# An antibody interface on a Bacteroidota general stress protein

A tryptophan on one of its strands is the most distinctive residue of this site on a general stress protein from Bacteroidota. Around it lie hydrophobic side chains, an acid-rich helix and polar loops. All structures and binding outcomes described here came from computation, and none was measured.

Target: MFHIMKTSEDLQAALDASQEKPIVIFKHSATCPFSAAAQIEVAHAKHDLDVYGIVLQYTPDLKMEIAEKLDVEHQSPQAITVYKGKAVNHYWRGDIQERTLKNEVKELTEA

Starting antibody Fv: VH: QVQLVQSGGGVVQPGRSLKLSCLASGYTKNFIWMNWVKQRPGRGLEWIGRILFNIAFLHYNQDFKDRFTISRDKSKNTLYLQMNSLRPEDTAVYYCARASSPYLYDWGQGTLVTVSS VL: DIQMTQSPSTLSASVGDRVTITCKASENNYDRVSWYQQKPGKAPKLLIYGEFESLTGVPSRFSGSGSGTDFTLTISSLQPDDFATYYCGQYEHKKWTFGQGTKVEVK

The predicted pose of the binder on its target:
Amino acid sequence: MFHIMKTSEDLQAALDASQEKPIVIFKHSATCPFSAAAQIEVAHAKHDLDVYGIVLQYTPDLKMEIAEKLDVEHQSPQAITVYKGKAVNHYWRGDIQERTLKNEVKELTEA
Amino acid sequence: QVQLVQSGGGVVQPGRSLKLSCLASGYTKNFIWMNWVKQRPGRGLEWIGRILFNIAFLHYNQDFKDRFTISRDKSKNTLYLQMNSLRPEDTAVYYCARASSPYLYDWGQGTLVTVSS
Amino acid sequence: DIQMTQSPSTLSASVGDRVTITCKASENNYDRVSWYQQKPGKAPKLLIYGEFESLTGVPSRFSGSGSGTDFTLTISSLQPDDFATYYCGQYEHKKWTFGQGTKVEVK
Repeated sequence: MFHIMKTSEDLQAALDASQEKPIVIFKHSATCPFSAAAQIEVAHAKHDLDVYGIVLQYTPDLKMEIAEKLDVEHQSPQAITVYKGKAVNHYWRGDIQERTLKNEVKELTEA
Repeated sequence: QVQLVQSGGGVVQPGRSLKLSCLASGYTKNFIWMNWVKQRPGRGLEWIGRILFNIAFLHYNQDFKDRFTISRDKSKNTLYLQMNSLRPEDTAVYYCARASSPYLYDWGQGTLVTVSS
Repeated sequence: DIQMTQSPSTLSASVGDRVTITCKASENNYDRVSWYQQKPGKAPKLLIYGEFESLTGVPSRFSGSGSGTDFTLTISSLQPDDFATYYCGQYEHKKWTFGQGTKVEVK
């Protein structure tokens, strides 16, 4: 499932959803080749994961709010795994991979 | 810059227990997997396990999980390694290490544990 | 578990030499390898991570390369400060694994 975030309320809904199960926040840059490659990975991952995305060119305030609330240094592109309202890991450029995101969510939901 | 300061090592007899500490000081990021790594004298690195500091979620190397327990105290910003039923082959330097993403960014100075009669 | 096989175990070199250390993963880890330097009595220190990015403060003579299962750490011109033991490491399947180490010694 893929959700576009535009507002602080959208971000809060993502953090609330993370209380039940891990979610992925994805920061996409519309003009960056690394972000285009990452977007393909995320497009495959969204079939099994809940992904909450922003496009950095359209939501500059939200990118800063994400960094502040999760205490994660901003990067472009960036994927952040979130569980129980806390960042678990974050990934930059080529580290943003479908298999990594799916495996990490599985690892957090298995005892 | 995060600094990891270790304590709690020493010389112990086989069969005894020891608890190692790793204090995180300085600025700390929320996405913290804290790891324990063992290095026997003249040998390579062997991962013991990790804890997600904020929610106490744990992963262990199967070789260690029966005798070693990882825990933390959020109020003291401290990671622990409880080692039970110690054996001579547990003689090693033990490192704590912070991971964000799958890389070990910061390492403590190491704590020597010696298990001998 | 992904096994990391590092070679050589020991390497004798002189200042100015080009040094190459290899690390082979037992299965594809999708280019996710990191390289660590360790001097006697000191903790390991991260050098190379991600898509072969150097950590801030790492001299430009250190570089990483590779893909699939084969990875290389290169020191383009060995300096006195570079005599140390080097480890590759990776995380997959709920486990960190490391190469056995390569000790770079004075020839």

The prefixes H: and L: mark the antibody's heavy and light chains, each numbered sequentially; unprefixed residues belong to the target. Each candidate was made from, and compared with, the template, meaning the best design so far.

## The D95–T100 stretch and its neighbours

The first candidate was H:T28N/H:Y103D/L:Y30S. H:T28 had grazed D71, H:Y103 had hydrogen-bonded to D95, and L:Y30 had rested against R99 while its backbone bonded to Q97. Predicted binding was greatly reduced, and no reliable complex emerged. Placing an aspartate near D95 and removing the ring beside R99 were both plausible causes.

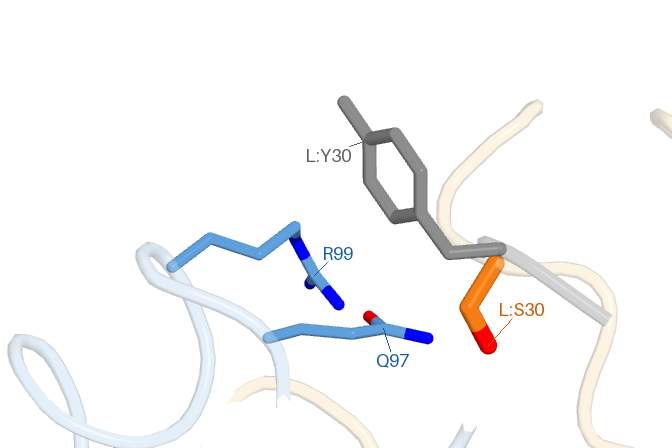
L:Y30S overlaid on the template's pose near Q97 and R99, with the old side chain gray, the new one orange and target residues blue. Here and below, any dashes link polar atoms that lie close in one sampled model; the description keeps to bonds found in a majority of the models.

In H:F57I/L:R32Q, the phenylalanine had lain against E107 and L108, while the arginine had formed a salt bridge with D95 and hydrogen bonds to Q97 and T100. Predicted affinity increased greatly, and this became the template. H:I57 met Y83, L:Q32 bonded to D95 and T100, and H:I32 gained contact with V88 and N89. A neutral amide may have suited a pocket bordered by both acidic D95 and basic R99, though neither mutation was tested alone.

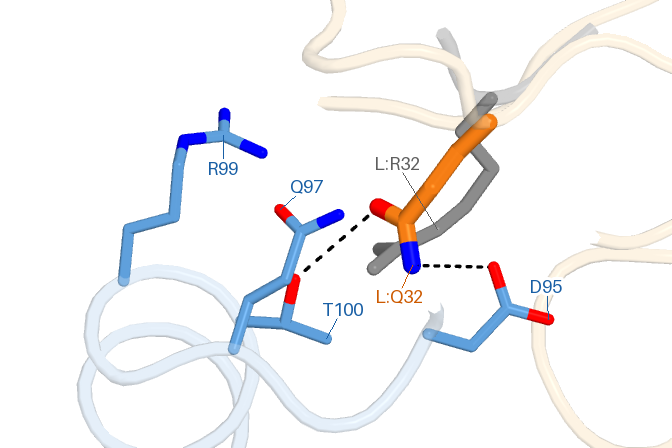
L:R32Q beside D95, Q97, R99 and T100.

H:I32V/L:H93Y/L:K94S altered the isoleucine against V88 and N89, a histidine skimming E107, and a lysine paired with E110. The modelled interface deteriorated sharply. L:Y93 reached N103 and L:S94 bonded to E107, but H:V32 lost steady contact. Those gains apparently could not offset the lost packing and salt bridge.

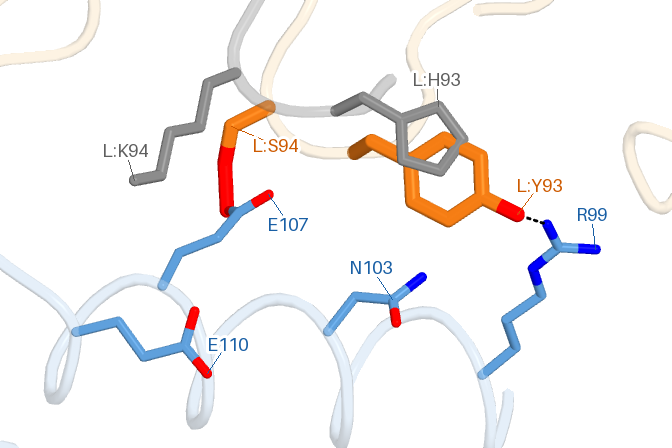
L:K94S/L:H93Y with R99, N103, E107 and E110.

H:I57L/L:Y30K replaced the residues lying against Y83 and R99, respectively. It came out far behind in the prediction. H:L57 only brushed L108, L:K30 kept its backbone bond to Q97 but left R99, and L:Q32 lost its bond to D95. Lysine probably made a poorer neighbour for arginine than an aromatic ring did.

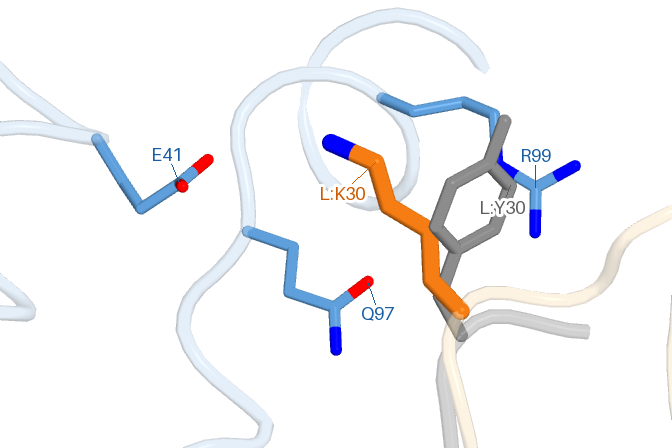
L:Y30K with E41, Q97 and R99.

## The strands from Y83 to W92

Before H:I55E/L:Y91N, the isoleucine had nestled against Y83, K84 and K86, and the tyrosine had bonded to E107. Predicted affinity decreased steeply, leaving no dependable pose. Despite the nearby lysines, glutamate may have replaced hydrophobic packing poorly, or asparagine may have been too short to reach E107.

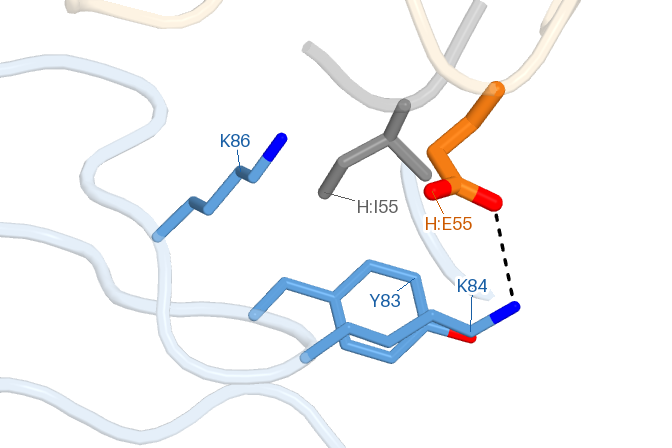
H:I55E beside Y83, K84 and K86.

H:S100E/H:S101G changed adjacent serines: the first had bonded to H90, and the second had touched Y91 and bonded through its backbone to N89. Predicted binding was improved, and both mutations were carried forward. Both hydrogen bonds persisted, while H:T28 and H:N30 gained bonds to D71. Glycine's flexibility or glutamate's reach may have let the antibody settle differently.

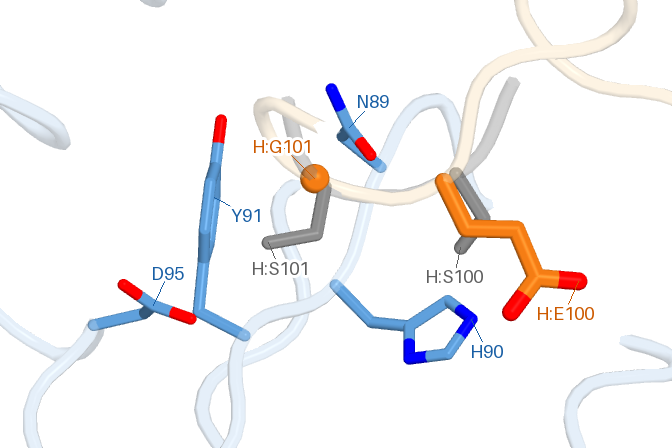
H:S101G/H:S100E with N89, H90, Y91 and D95.

Next came H:I32L/H:P102R/L:D31N. The isoleucine had contacted V88 and N89, the proline Y91 and D95, and the aspartate nothing consistently. This candidate came out ahead in the prediction and became the template. H:L32 retained V88, L:N31 remained unengaged, and H:R102 sat near the like-charged R99. These contacts did not explain the gain, although L:E53 picked up packing with W92, as did L:Y91 with E107.

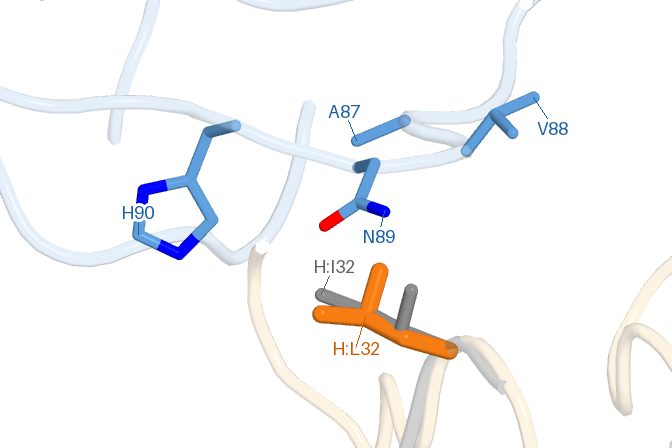
H:I32L beside A87, V88, N89 and H90.

H:T28Y/L:E53W removed a hydrogen bond to D71 and a glutamate that had touched W92 and paired with R93. Predicted binding was essentially unchanged, so the template stayed. H:Y28 spread over D71, V72 and E73, and L:W53 over F34, W92 and R93. Broader packing seemingly just compensated for the lost polar bonds.

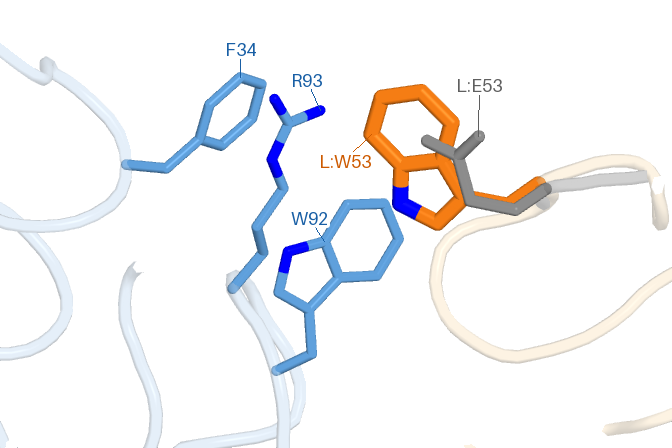
L:E53W with F34, W92 and R93.

In H:G101A/L:H93P, the glycine's backbone had bonded to N89 and the histidine had made only glancing contact with E107. The modelled interface held about level. H:A101 kept the bond and touched Y91, while L:P93 met N103 and E107. There appeared to be room for a methyl group beside the strand.

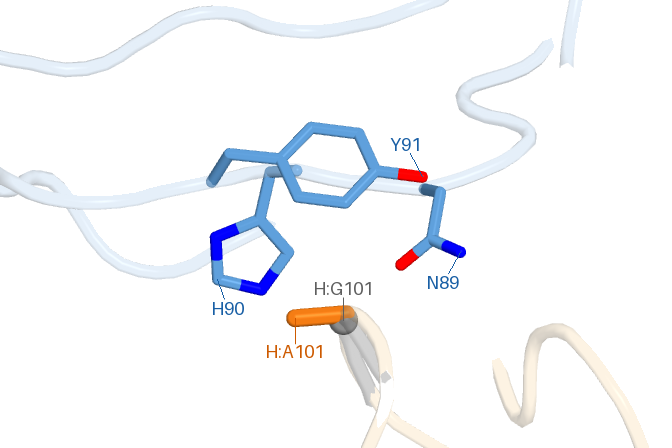
H:G101A beside N89, H90 and Y91.

## The D71 loop and the centre of the site

H:T28I/H:Y103R replaced the hydrogen-bond partners of D71 and D95. Predicted affinity hardly moved. H:I28 merely grazed D71, while H:R103 formed a salt bridge with D95. Arginine, another long hydrogen-bond donor, could apparently stand in for tyrosine.

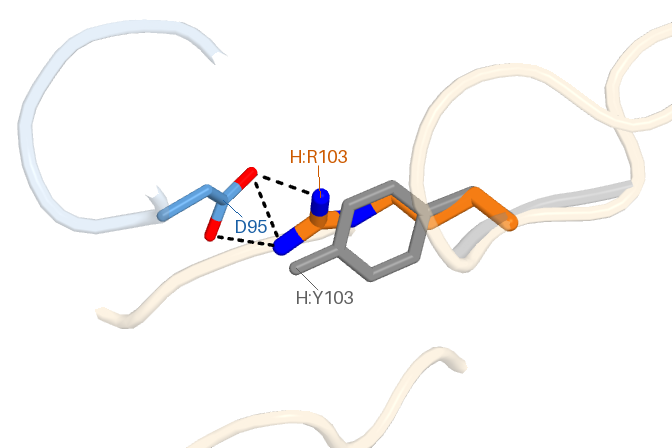
H:Y103R beside D95.

H:E100Y/H:R102K exchanged the glutamate bonded to H90 and the arginine near R99. The candidate tied with the template in the prediction. H:Y100 lay against H90, to which H:G101 gained a backbone bond, and H:K102 touched T100 while remaining near R99. The acid at H:100 thus seemed dispensable.

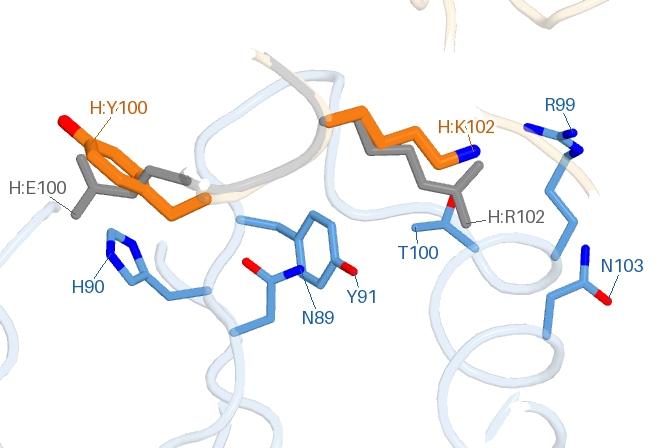
H:R102K/H:E100Y with N89, H90, Y91, R99, T100 and N103.

H:W33M/L:E92Y altered a tryptophan spanning V88 and L108 and a glutamate paired with R99. Predicted binding was reduced. H:M33 scarcely reached N89, L:Y92 found no lasting partner, and bonds to L70 and D71 disappeared. Losing either the broad hydrophobic ring or the salt bridge could have been responsible.

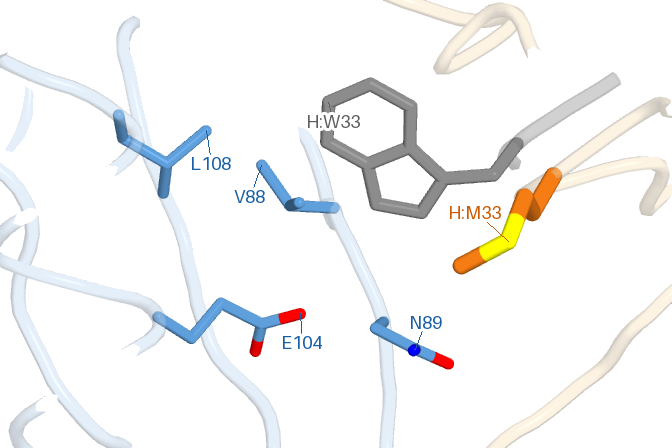
H:W33M with V88, N89, E104 and L108.

H:T28L/H:R102K revisited the threonine bonded to D71 and the arginine beside R99. The modelled interface was about as good as before. H:L28 made only slight contact with D71, and H:K102 preserved the like-charge pairing. The threonine's hydrogen bond again appeared expendable.

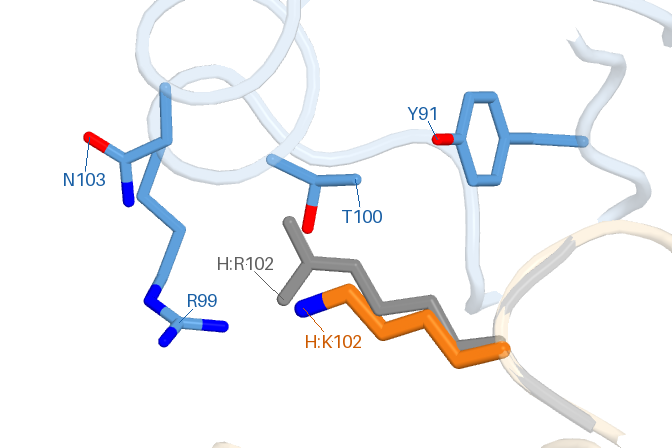
H:R102K with Y91, R99, T100 and N103.

In H:N30S/H:L32F, the asparagine had bonded to L70 and D71, and the leucine had rested on V88. Predicted binding was effectively unchanged. H:S30 concentrated its bonds on D71, while H:F32 reached V72 and the strand from A87 to H90. The position evidently accommodated a larger hydrophobe, without a net benefit in this pairing.

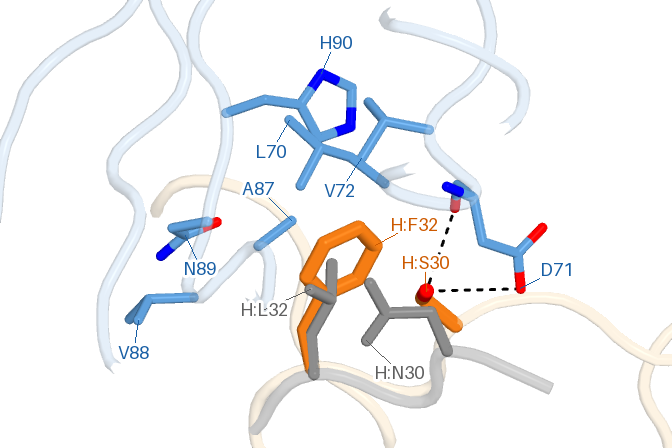
H:L32F/H:N30S with L70, D71, V72, A87, V88, N89 and H90.

H:K29N/H:G101E/L:H93P changed residues whose backbones had bonded to D71 and N89, plus the histidine skimming E107. Predicted affinity decreased drastically, and the antibody could not be placed reliably. L:H93P had been tolerated earlier, pointing toward the heavy chain. Glutamate may have been too bulky or too charged where serine, glycine and alanine had fitted, though H:K29N could have contributed.

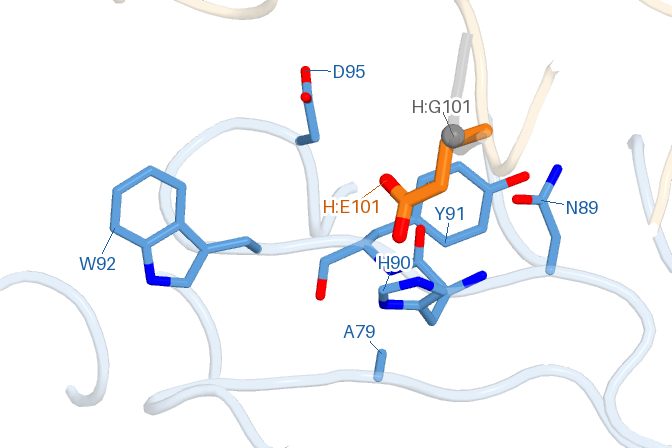
H:G101E overlaid on the template's pose with A79, N89, H90, Y91, W92 and D95.

## The helix and its approach from D95

H:R102G/H:Y103F/L:Y30E replaced the arginine near R99, the tyrosine bonded to D95, and the tyrosine resting against R99. The modelled interface deteriorated severely, with no trustworthy pose. Phenylalanine lacked the hydroxyl for D95, and glycine may have loosened the loop. Serine, lysine and glutamate at L:30 had now all accompanied large predicted losses, suggesting that the ring mattered.

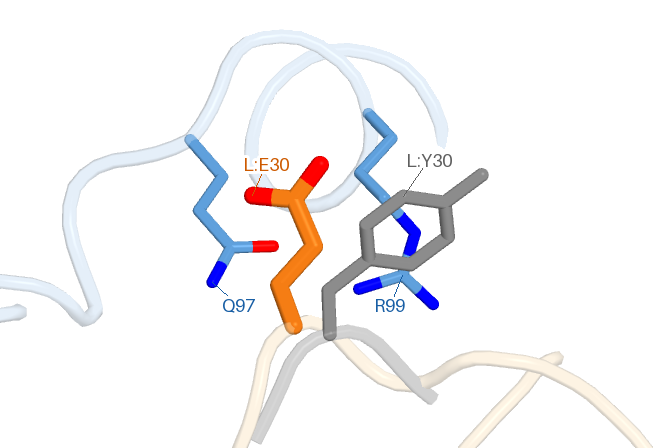
L:Y30E overlaid on the template's pose near Q97 and R99.

Before H:H59F/H:Y103N/L:K94M, the histidine had bonded to the backbone of E107, the tyrosine to D95, and the lysine had paired with E110. The candidate came out behind in the prediction. H:F59 lay against E107 and A111, L:M94 against E104 and E107, and H:N103 fell almost out of reach of D95. Nonpolar contact was probably a poor exchange for polar bonds on this acidic surface.

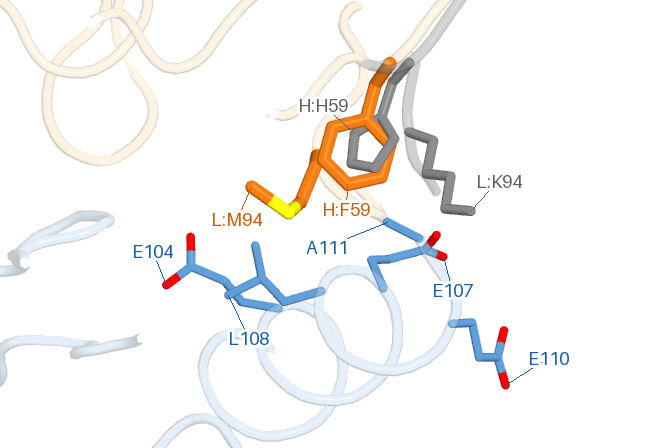
L:K94M/H:H59F with E104, E107, L108, E110 and A111.

H:L32N/L:Q32L swapped the leucine on V88 for an amide, and the amide bonded to D95, R99 and T100 for a leucine. Predicted binding was reduced. H:N32 lost stable contact, and L:L32 only leaned on D95. Each side chain was likely mismatched, one too polar for valine and the other unable to form side-chain hydrogen bonds.

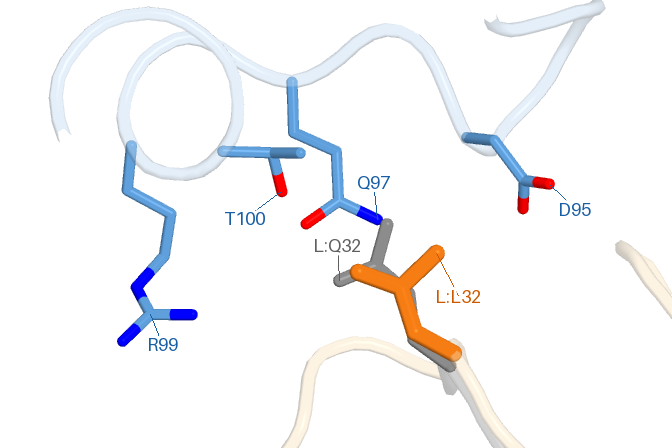
L:Q32L with D95, Q97, R99 and T100.

## What the target wants from a binder

The best design carried H:I32L/H:F57I/H:S100E/H:S101G/H:P102R/L:D31N/L:R32Q. It came out far ahead of the starting antibody in the prediction, with a confidently modelled interface.

Final Fv: VH: QVQLVQSGGGVVQPGRSLKLSCLASGYTKNFLWMNWVKQRPGRGLEWIGRILFNIAILHYNQDFKDRFTISRDKSKNTLYLQMNSLRPEDTAVYYCARAEGRYLYDWGQGTLVTVSS VL: DIQMTQSPSTLSASVGDRVTITCKASENNYNQVSWYQQKPGKAPKLLIYGEFESLTGVPSRFSGSGSGTDFTLTISSLQPDDFATYYCGQYEHKKWTFGQGTKVEVK

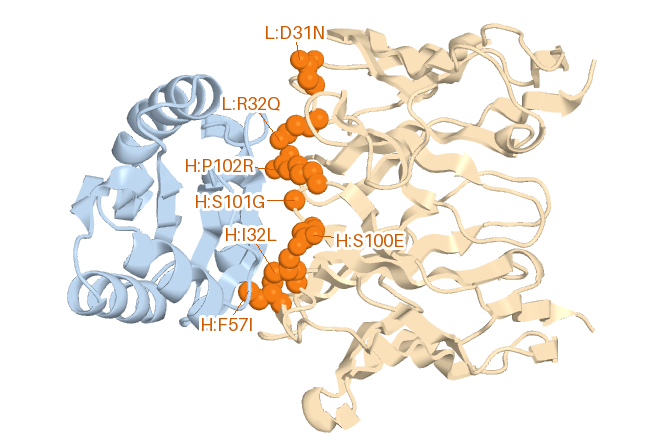
The final complex, with the target pale blue, the antibody pale orange and side chains that differ from the start as orange spheres.

Because mutations always came in groups, individual preferences remained inferences. The predictions favored hydrophobic cover over Y83, V88 and L108: leucine or phenylalanine at H:32, tryptophan at H:33, and isoleucine at H:55 and H:57. Beside N89, they favored a small residue at H:101, bonding through its backbone.

Around D95, R99 and T100, the preferred partners were a long donor, tyrosine or arginine, at H:103, glutamine at L:32, tyrosine at L:30 and glutamate at L:92. At E107 and E110, the predictions favored keeping the polar contacts of H:H59, L:Y91 and L:K94; H:R50 also paired with E107 but was never varied. H:28, H:30, H:100 and L:53 tolerated alternatives.

The changes to avoid, judging by the predicted losses, were acids at H:55, H:101 or H:103, smaller or polar residues over V88, removal of the ring beside R99, and nonpolar replacements for the partners of D95, E107 and E110.